Client: The target is nucleoid-associated protein DEG43_13155, from Actinomycetota.

Target sequence: MNLGSILGAAQDMQAKVVESQQRLAAATVQGQSGGGAVQIDVNGGFQFQRVKIDPSVIDANDPEMLEDLILAALHDCSAQVEAAQSRENPVGGLDLGGLGGLGGLFGG

Starting binder: DEARLIKEYDEAKALKRLFQEAREEAIRLLEETGGGSESSREMKKAIALLDSNIALLEYQIRLFEREIRRLRRERAARSSSSQ

Folding the sequences together gives this model.
Amino acid sequence: MNLGSILGAAQDMQAKVVESQQRLAAATVQGQSGGGAVQIDVNGGFQFQRVKIDPSVIDANDPEMLEDLILAALHDCSAQVEAAQSRENPVGGLDLGGLGGLGGLFGG
Amino acid sequence: DEARLIKEYDEAKALKRLFQEAREEAIRLLEETGGGSESSREMKKAIALLDSNIALLEYQIRLFEREIRRLRRERAARSSSSQ
């Protein structure tokens, strides 16, 4: 209905986002390439934690192969992190019923 | 499932618009009140909070869009395979 109610909802959303970020920070996912030859651990907040490379793909005469594998594993990390993030919904915990008038006024 | 994601996506967009309009109202009130008061300082904090939430909603909206597109591609592929 008014700016005060909207600001309350914004504060509530901030609290929900902080909680979501804490869950994501504790959640580890893994990107891979080369059938597991390169494995990269990353959390739901894009904080990279570990890289493991199978020595069989390390060839000083062909560094491009390893570079390609690392890039592919990083792309897989991005996909895994985004999937984890898509399972969080900071709006879903808000009392949108209390904003029903505002939602109808602005979203309608 | 796709129906739930579409509902959540629509809710996020509606809330973003609500915060954008509230931000515009807060700016208008700030201009009417003048600077240097406690009320003016609190209004600036409100605008910053709304900006932060708008940015977070923009990010979440993009995540929902990508996931919805992925699910639609999967369904189209399964329907083609079932024929």

Consultant: All structures and outcomes here are model predictions, so experiments might show something different.

Client: Does the p.Glu11Leu variant show enhanced affinity over the starting binder?

Consultant: No, predicted affinity is comparable. In the binder's first helix, glutamate already touches target Leu96. Leucine adds target Val91, but the extra hydrophobic contact brings no clear benefit, so Glu11 stays.

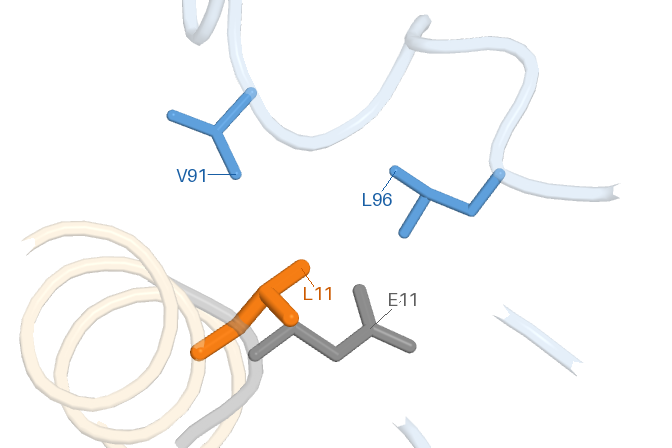
The p.Glu11Leu site with target Val91 and Leu96, showing the old side chain in gray, the new in orange and target residues in blue. Throughout, dashed lines are the polar contacts of just the one model drawn; the discussion ignores those that don't recur across predictions.

Client: Give me a call on p.Arg66Asn: keep, cut, or indifferent?

Consultant: Indifferent; modelled binding is flat. Arginine, in the second helix, forms a salt bridge with target Glu82, which the shorter, neutral asparagine hardly reaches. The bridge seems dispensable, though Arg66 remains.

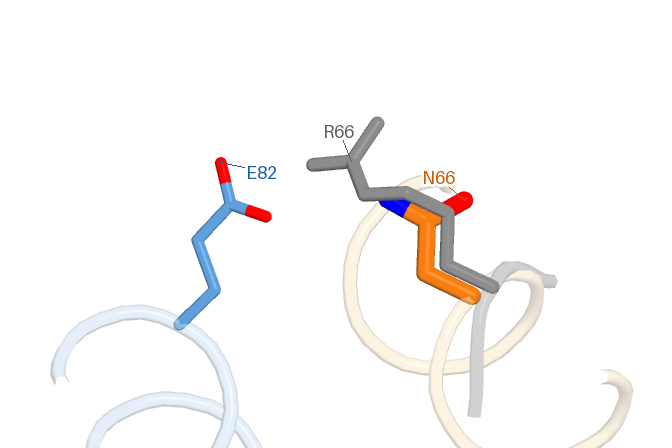
The p.Arg66Asn site with target Glu82.

Client: Evaluate how p.Leu15Val affects this binder.

Consultant: It is predicted to outperform the starting design and becomes the parent sequence. Both side chains rest on target Val91, so that contact doesn't explain the gain. The smaller valine may let the helices settle differently, since binder Phe64 and Glu67 now meet target Ser86 and Ala83, respectively.

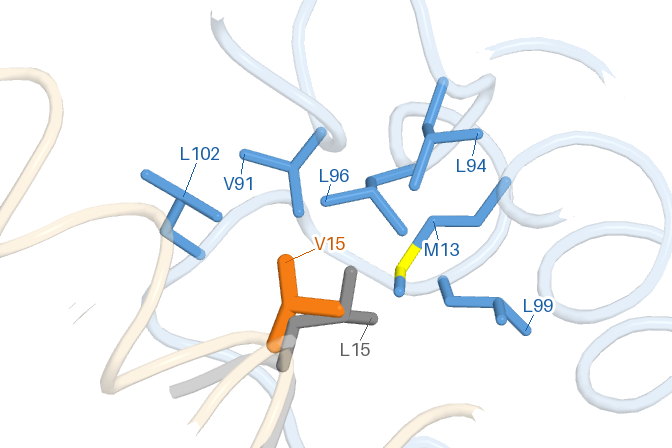
The p.Leu15Val site with target Val91, Leu94, Leu96, Leu99 and Leu102.

Client: Does p.Gln60Met enhance affinity over the parent sequence?

Consultant: No, predicted affinity is diminished, and Gln60 stays. From the second helix, glutamine hydrogen-bonds to the target backbone at Gln85 and Glu88 and lies against Pro90. Methionine keeps only the proline contact. Lacking an amide, it probably leaves those backbone groups without a partner.

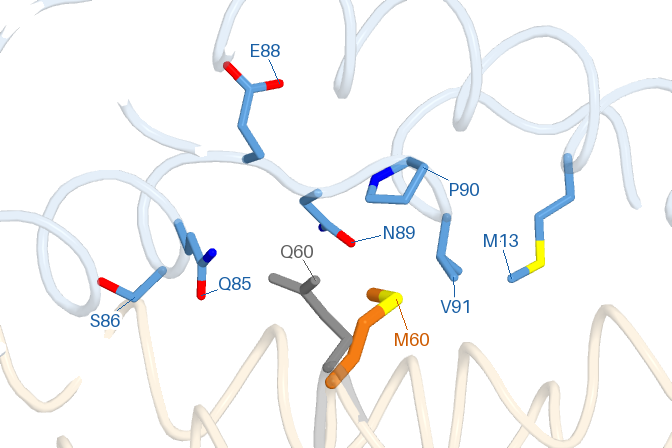
The p.Gln60Met site with target Gln85, Glu88 and Pro90.

Client: What's your call on p.Ala14Leu?

Consultant: Indifferent; computed binding is flat, so alanine stays. It only grazes target Leu102, and leucine only grazes target Leu105. The added bulk apparently finds no pocket to fill.

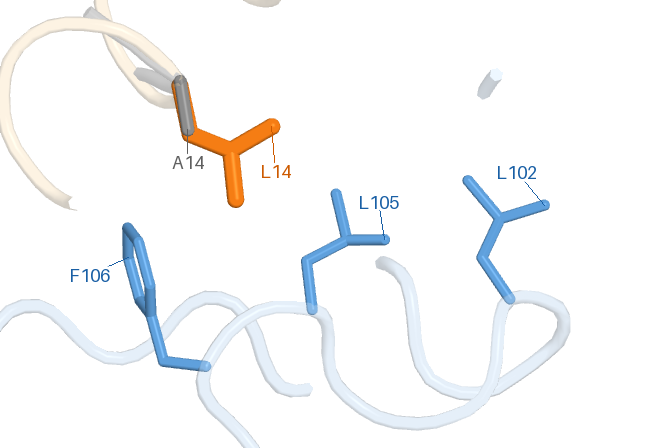
The p.Ala14Leu site with target Leu102, Leu105 and Phe106.

Client: Evaluate p.Phe19Tyr/p.Ala22Arg against the parent sequence.

Consultant: It is predicted to underperform by a wide margin and is dropped. In the first helix, Phe19 covers target Ile6, Ala9 and Ala10, while Ala22 touches target Met1 and Ile6. Tyrosine shifts to target Met13 and hydrogen-bonds to the Ala9 backbone; arginine retains only Ile6. This hydrophobic patch may resent a hydroxyl, a bulky charge or both, but the mutations can't be judged separately.

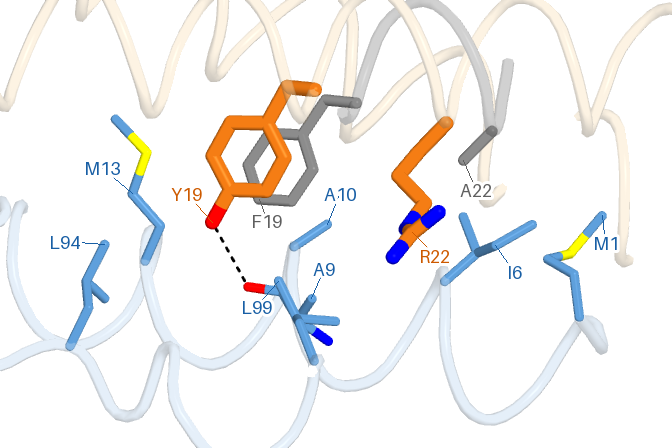
The p.Phe19Tyr/p.Ala22Arg sites with target Met1, Ile6, Ala9, Ala10 and Met13.

Client: Does p.Leu50Lys/p.Glu67Arg show enhanced affinity?

Consultant: No, predicted affinity is greatly diminished, and both are discarded. In the parent sequence, Leu50 sits against target Leu7, and Glu67 against target Ala83 and Ser86. The variant has no reliable docked arrangement, so its contacts are unknown. Putting charge against a leucine could be costly, but the charge reversal at 67 may also matter.

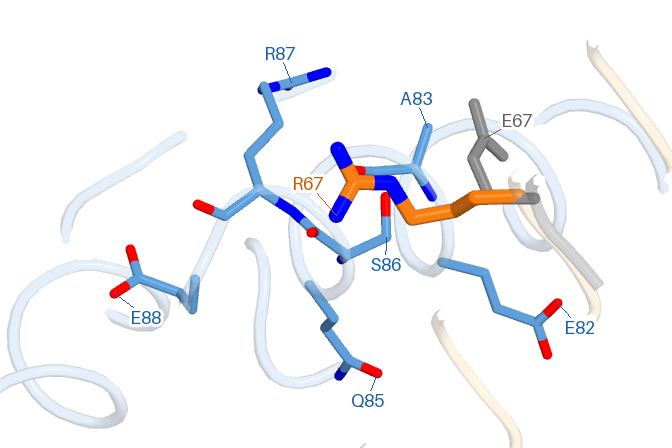
The p.Glu67Arg site, with the variant laid onto the earlier design's pose, near target Ala83, Ser86 and Arg87.

Client: Keep, cut, or indifferent on p.Glu8Asp/p.Glu25Leu?

Consultant: Indifferent; predicted binding is flat, and neither is adopted. Aspartate preserves Glu8's contact with target Asn89 and adds a hydrogen bond to it, while leucine largely loses Glu25's contact with target Met1. These first-helix changes may offset each other, or both may be minor.

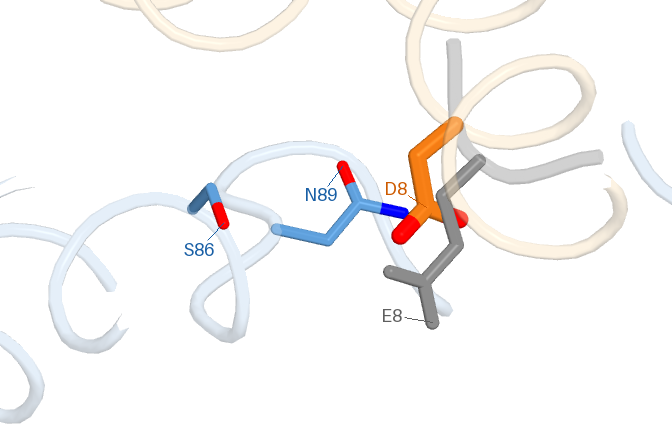
The p.Glu8Asp site with target Ser86 and Asn89.

Client: How does p.Leu56Tyr compare with the parent sequence?

Consultant: It is expected to outperform it and becomes the new parent sequence. Leucine, midway along the second helix, contacts target Met13 and Val17. Tyrosine holds both and also reaches target Pro90. Aromatic rings stack well on proline, and bridging the target's helix and loop plausibly outweighs losses elsewhere, including binder Ser52's hydrogen bond to target Gln14.

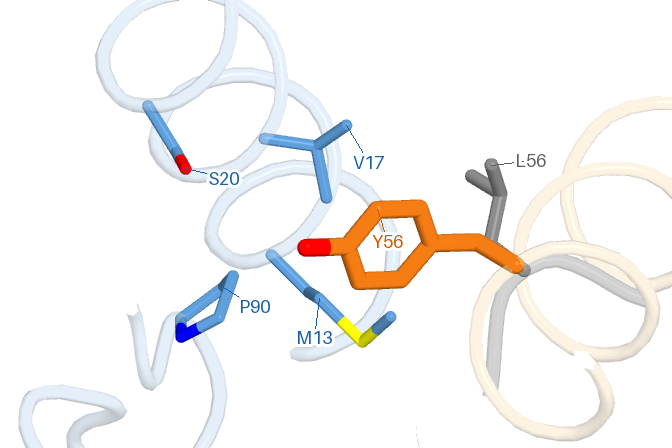
The p.Leu56Tyr site with target Met13, Val17, Ser20 and Pro90.

Client: Is affinity enhanced with p.Ala14Glu?

Consultant: No, it is comparable in the model, so Ala14 stays. Alanine now touches target Phe106, whereas glutamate just brushes target Leu102. With leucine also making no difference, this position seems to contribute little.

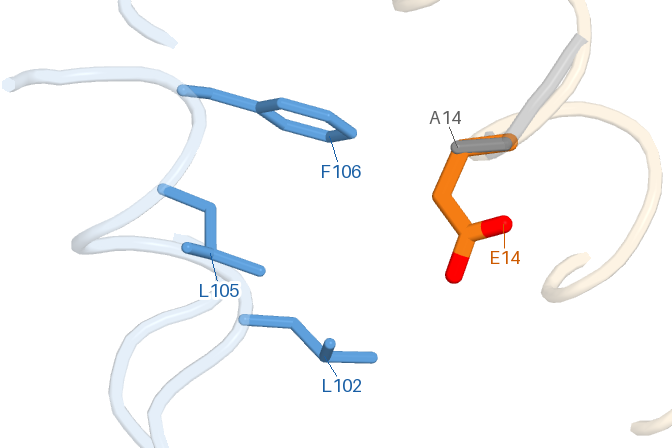
The p.Ala14Glu site with target Leu102, Leu105 and Phe106.

Client: Give me a call on p.Leu63Val/p.Phe64Tyr.

Consultant: Keep; predicted binding improves, and both join the parent sequence. Valine gives up leucine's contact with target Glu82 but retains Gln85 and Ser86. Tyrosine stays on target Ser86, as phenylalanine does, and adds a hydrogen bond to the target's Glu88 backbone. That bond is an appealing explanation, as is a closer fit from the smaller valine, but neither mutation is tested alone.

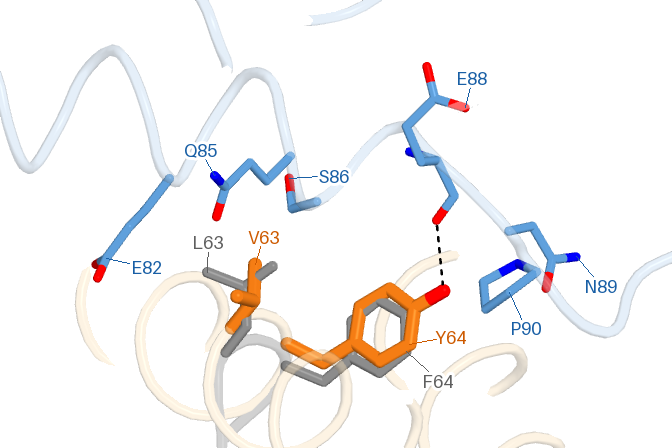
The p.Leu63Val/p.Phe64Tyr sites with target Glu82, Gln85, Ser86 and Glu88.

Client: Evaluate the effect of p.Glu8Ala.

Consultant: It probably matches the parent sequence in predicted binding, so Glu8 stays. Alanine nearly loses glutamate's contact with target Asn89, while binder Glu11 gains a hydrogen bond to that residue. Position 8 appears tolerant, perhaps because its neighbor can compensate.

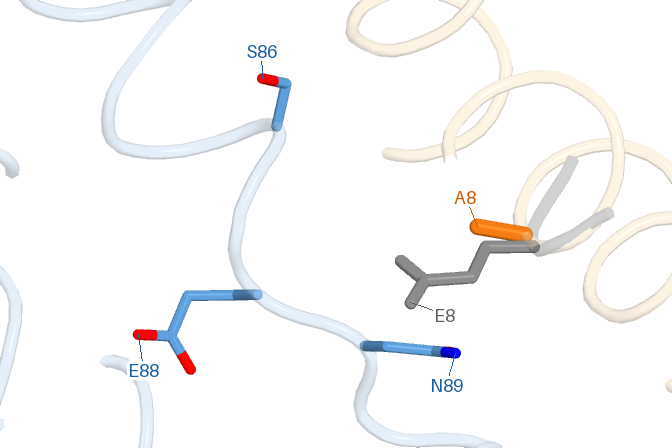
The p.Glu8Ala site with target Ser86, Glu88 and Asn89.

Client: Does p.Ala3Ser enhance affinity?

Consultant: No, computed affinity is comparable, and Ala3 remains. At the binder's N-terminal end, neither side chain has lasting contact with the target, so the hydroxyl presumably has nothing to engage.

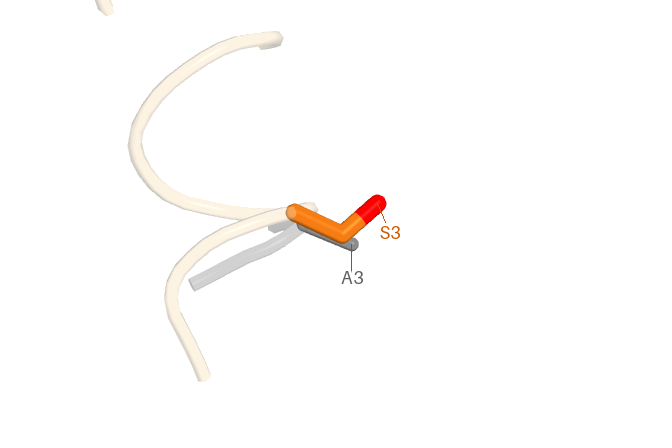
The p.Ala3Ser site, with no target residue close enough to draw.

Client: And your call on p.Val63Ala/p.Arg66Glu?

Consultant: Cut; predicted binding worsens. Alanine trades valine's contact with target Ser86 for Glu82, keeping Gln85. Glutamate replaces the salt bridge to target Glu82 with neighboring negative charges, and binder Tyr59 loses its hydrogen bond to target Gln85. Since asparagine at 66 is tolerated in an earlier trial, repulsion is a likelier cause than the missing bridge, though the smaller alanine may contribute.

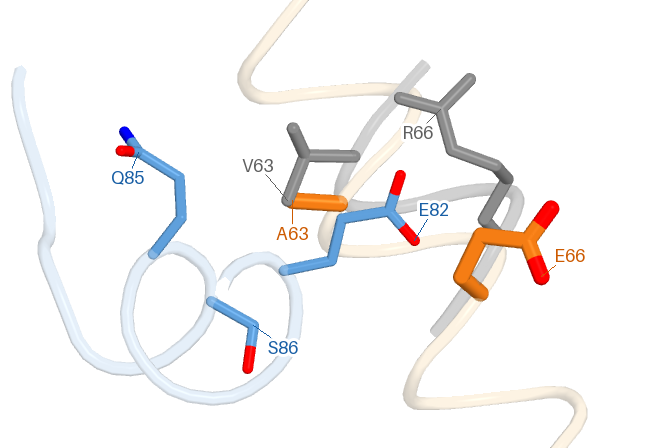
The p.Val63Ala/p.Arg66Glu sites with target Glu82, Gln85 and Ser86.

Client: Evaluate p.Arg4His against the parent sequence.

Consultant: It is expected to match it, so Arg4 stays. Arginine hydrogen-bonds to the target's Ser86 backbone, while the shorter histidine makes no persistent contact. A bond from a flexible side chain near the binder's end may be worth little.

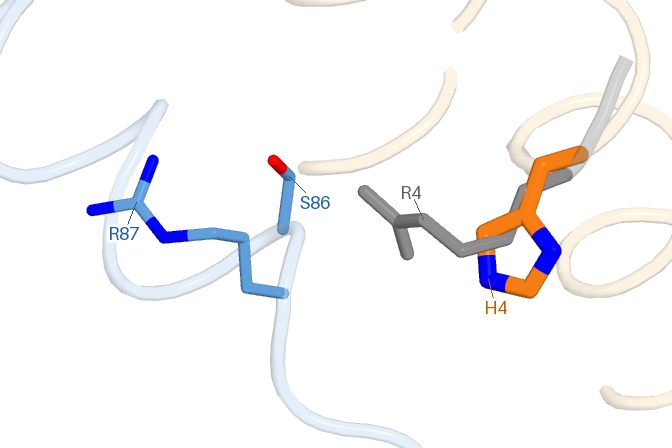
The p.Arg4His site with target Ser86 and Arg87.

Client: Does the p.Glu21Met variant show enhanced affinity?

Consultant: No, predicted affinity is comparable, and Glu21 remains. Both side chains lie against target Met1. That terminal residue is probably too mobile to reward a more hydrophobic partner.

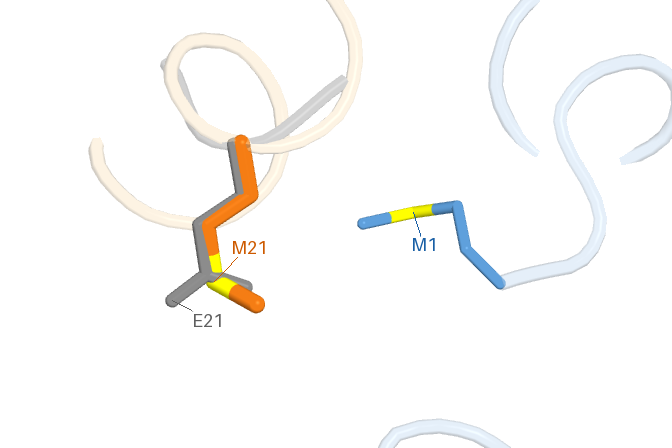
The p.Glu21Met site with target Met1.

Client: Keep, cut, or indifferent on p.Arg70Lys?

Consultant: Indifferent; modelled binding is flat, so Arg70 stays. Arginine skims target Ala79 and Ala83, and lysine only Ala79. The swap preserves charge at what looks like the rim of the interface.

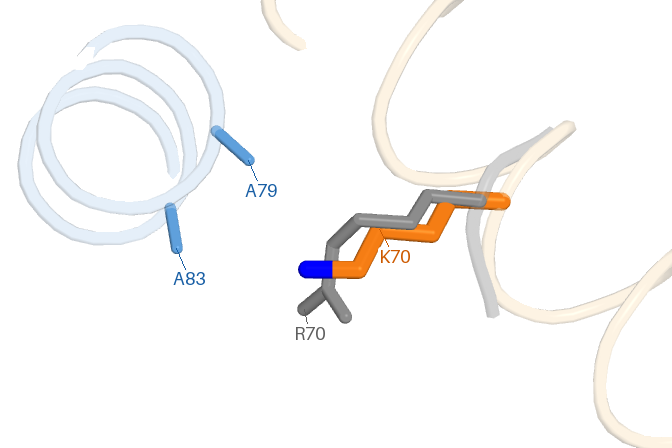
The p.Arg70Lys site with target Ala79 and Ala83.

Client: Which design comes out best overall?

Consultant: The one carrying p.Leu15Val/p.Leu56Tyr/p.Leu63Val/p.Phe64Tyr. It is predicted to bind far better than the starting design, with a confidently modelled interface.

Final sequence: DEARLIKEYDEAKAVKRLFQEAREEAIRLLEETGGGSESSREMKKAIALLDSNIAYLEYQIRVYEREIRRLRRERAARSSSSQ

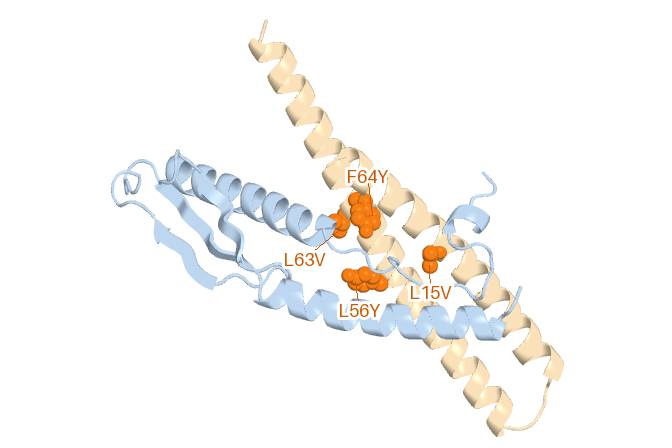
The whole final complex, with the target in pale blue, the binder in pale orange and side chains that differ from the start as orange spheres.

Client: What does this target want from a binder?

Consultant: The predictions favor a hydrophobic face against the target's N-terminal helix. Binder Leu18, Phe19 and Ala22 cover target Ile6, Ala46 and Leu50 meet target Leu7, and Leu57 meets target Met13. They also favor compact valine at binder position 15, against target Val91, and tyrosine at 56, spanning target Met13, Val17 and Pro90.

Around target Gln85 to Glu88, they favor side chains that hydrogen-bond to the backbone: glutamine at binder position 60 and, as a pair, tyrosine at 64 with valine beside it at 63. Binder positions 3, 4, 8, 11, 14, 21 and 70 appear tolerant of the substitutions tried.

They disfavor replacing binder Gln60's amide with a nonpolar group. Less certainly, because the evidence comes from paired mutations, they argue against added polarity or charge at binder positions 19, 22 and 50, arginine at 67, and alanine at 63 with an acidic residue at 66 facing target Glu82.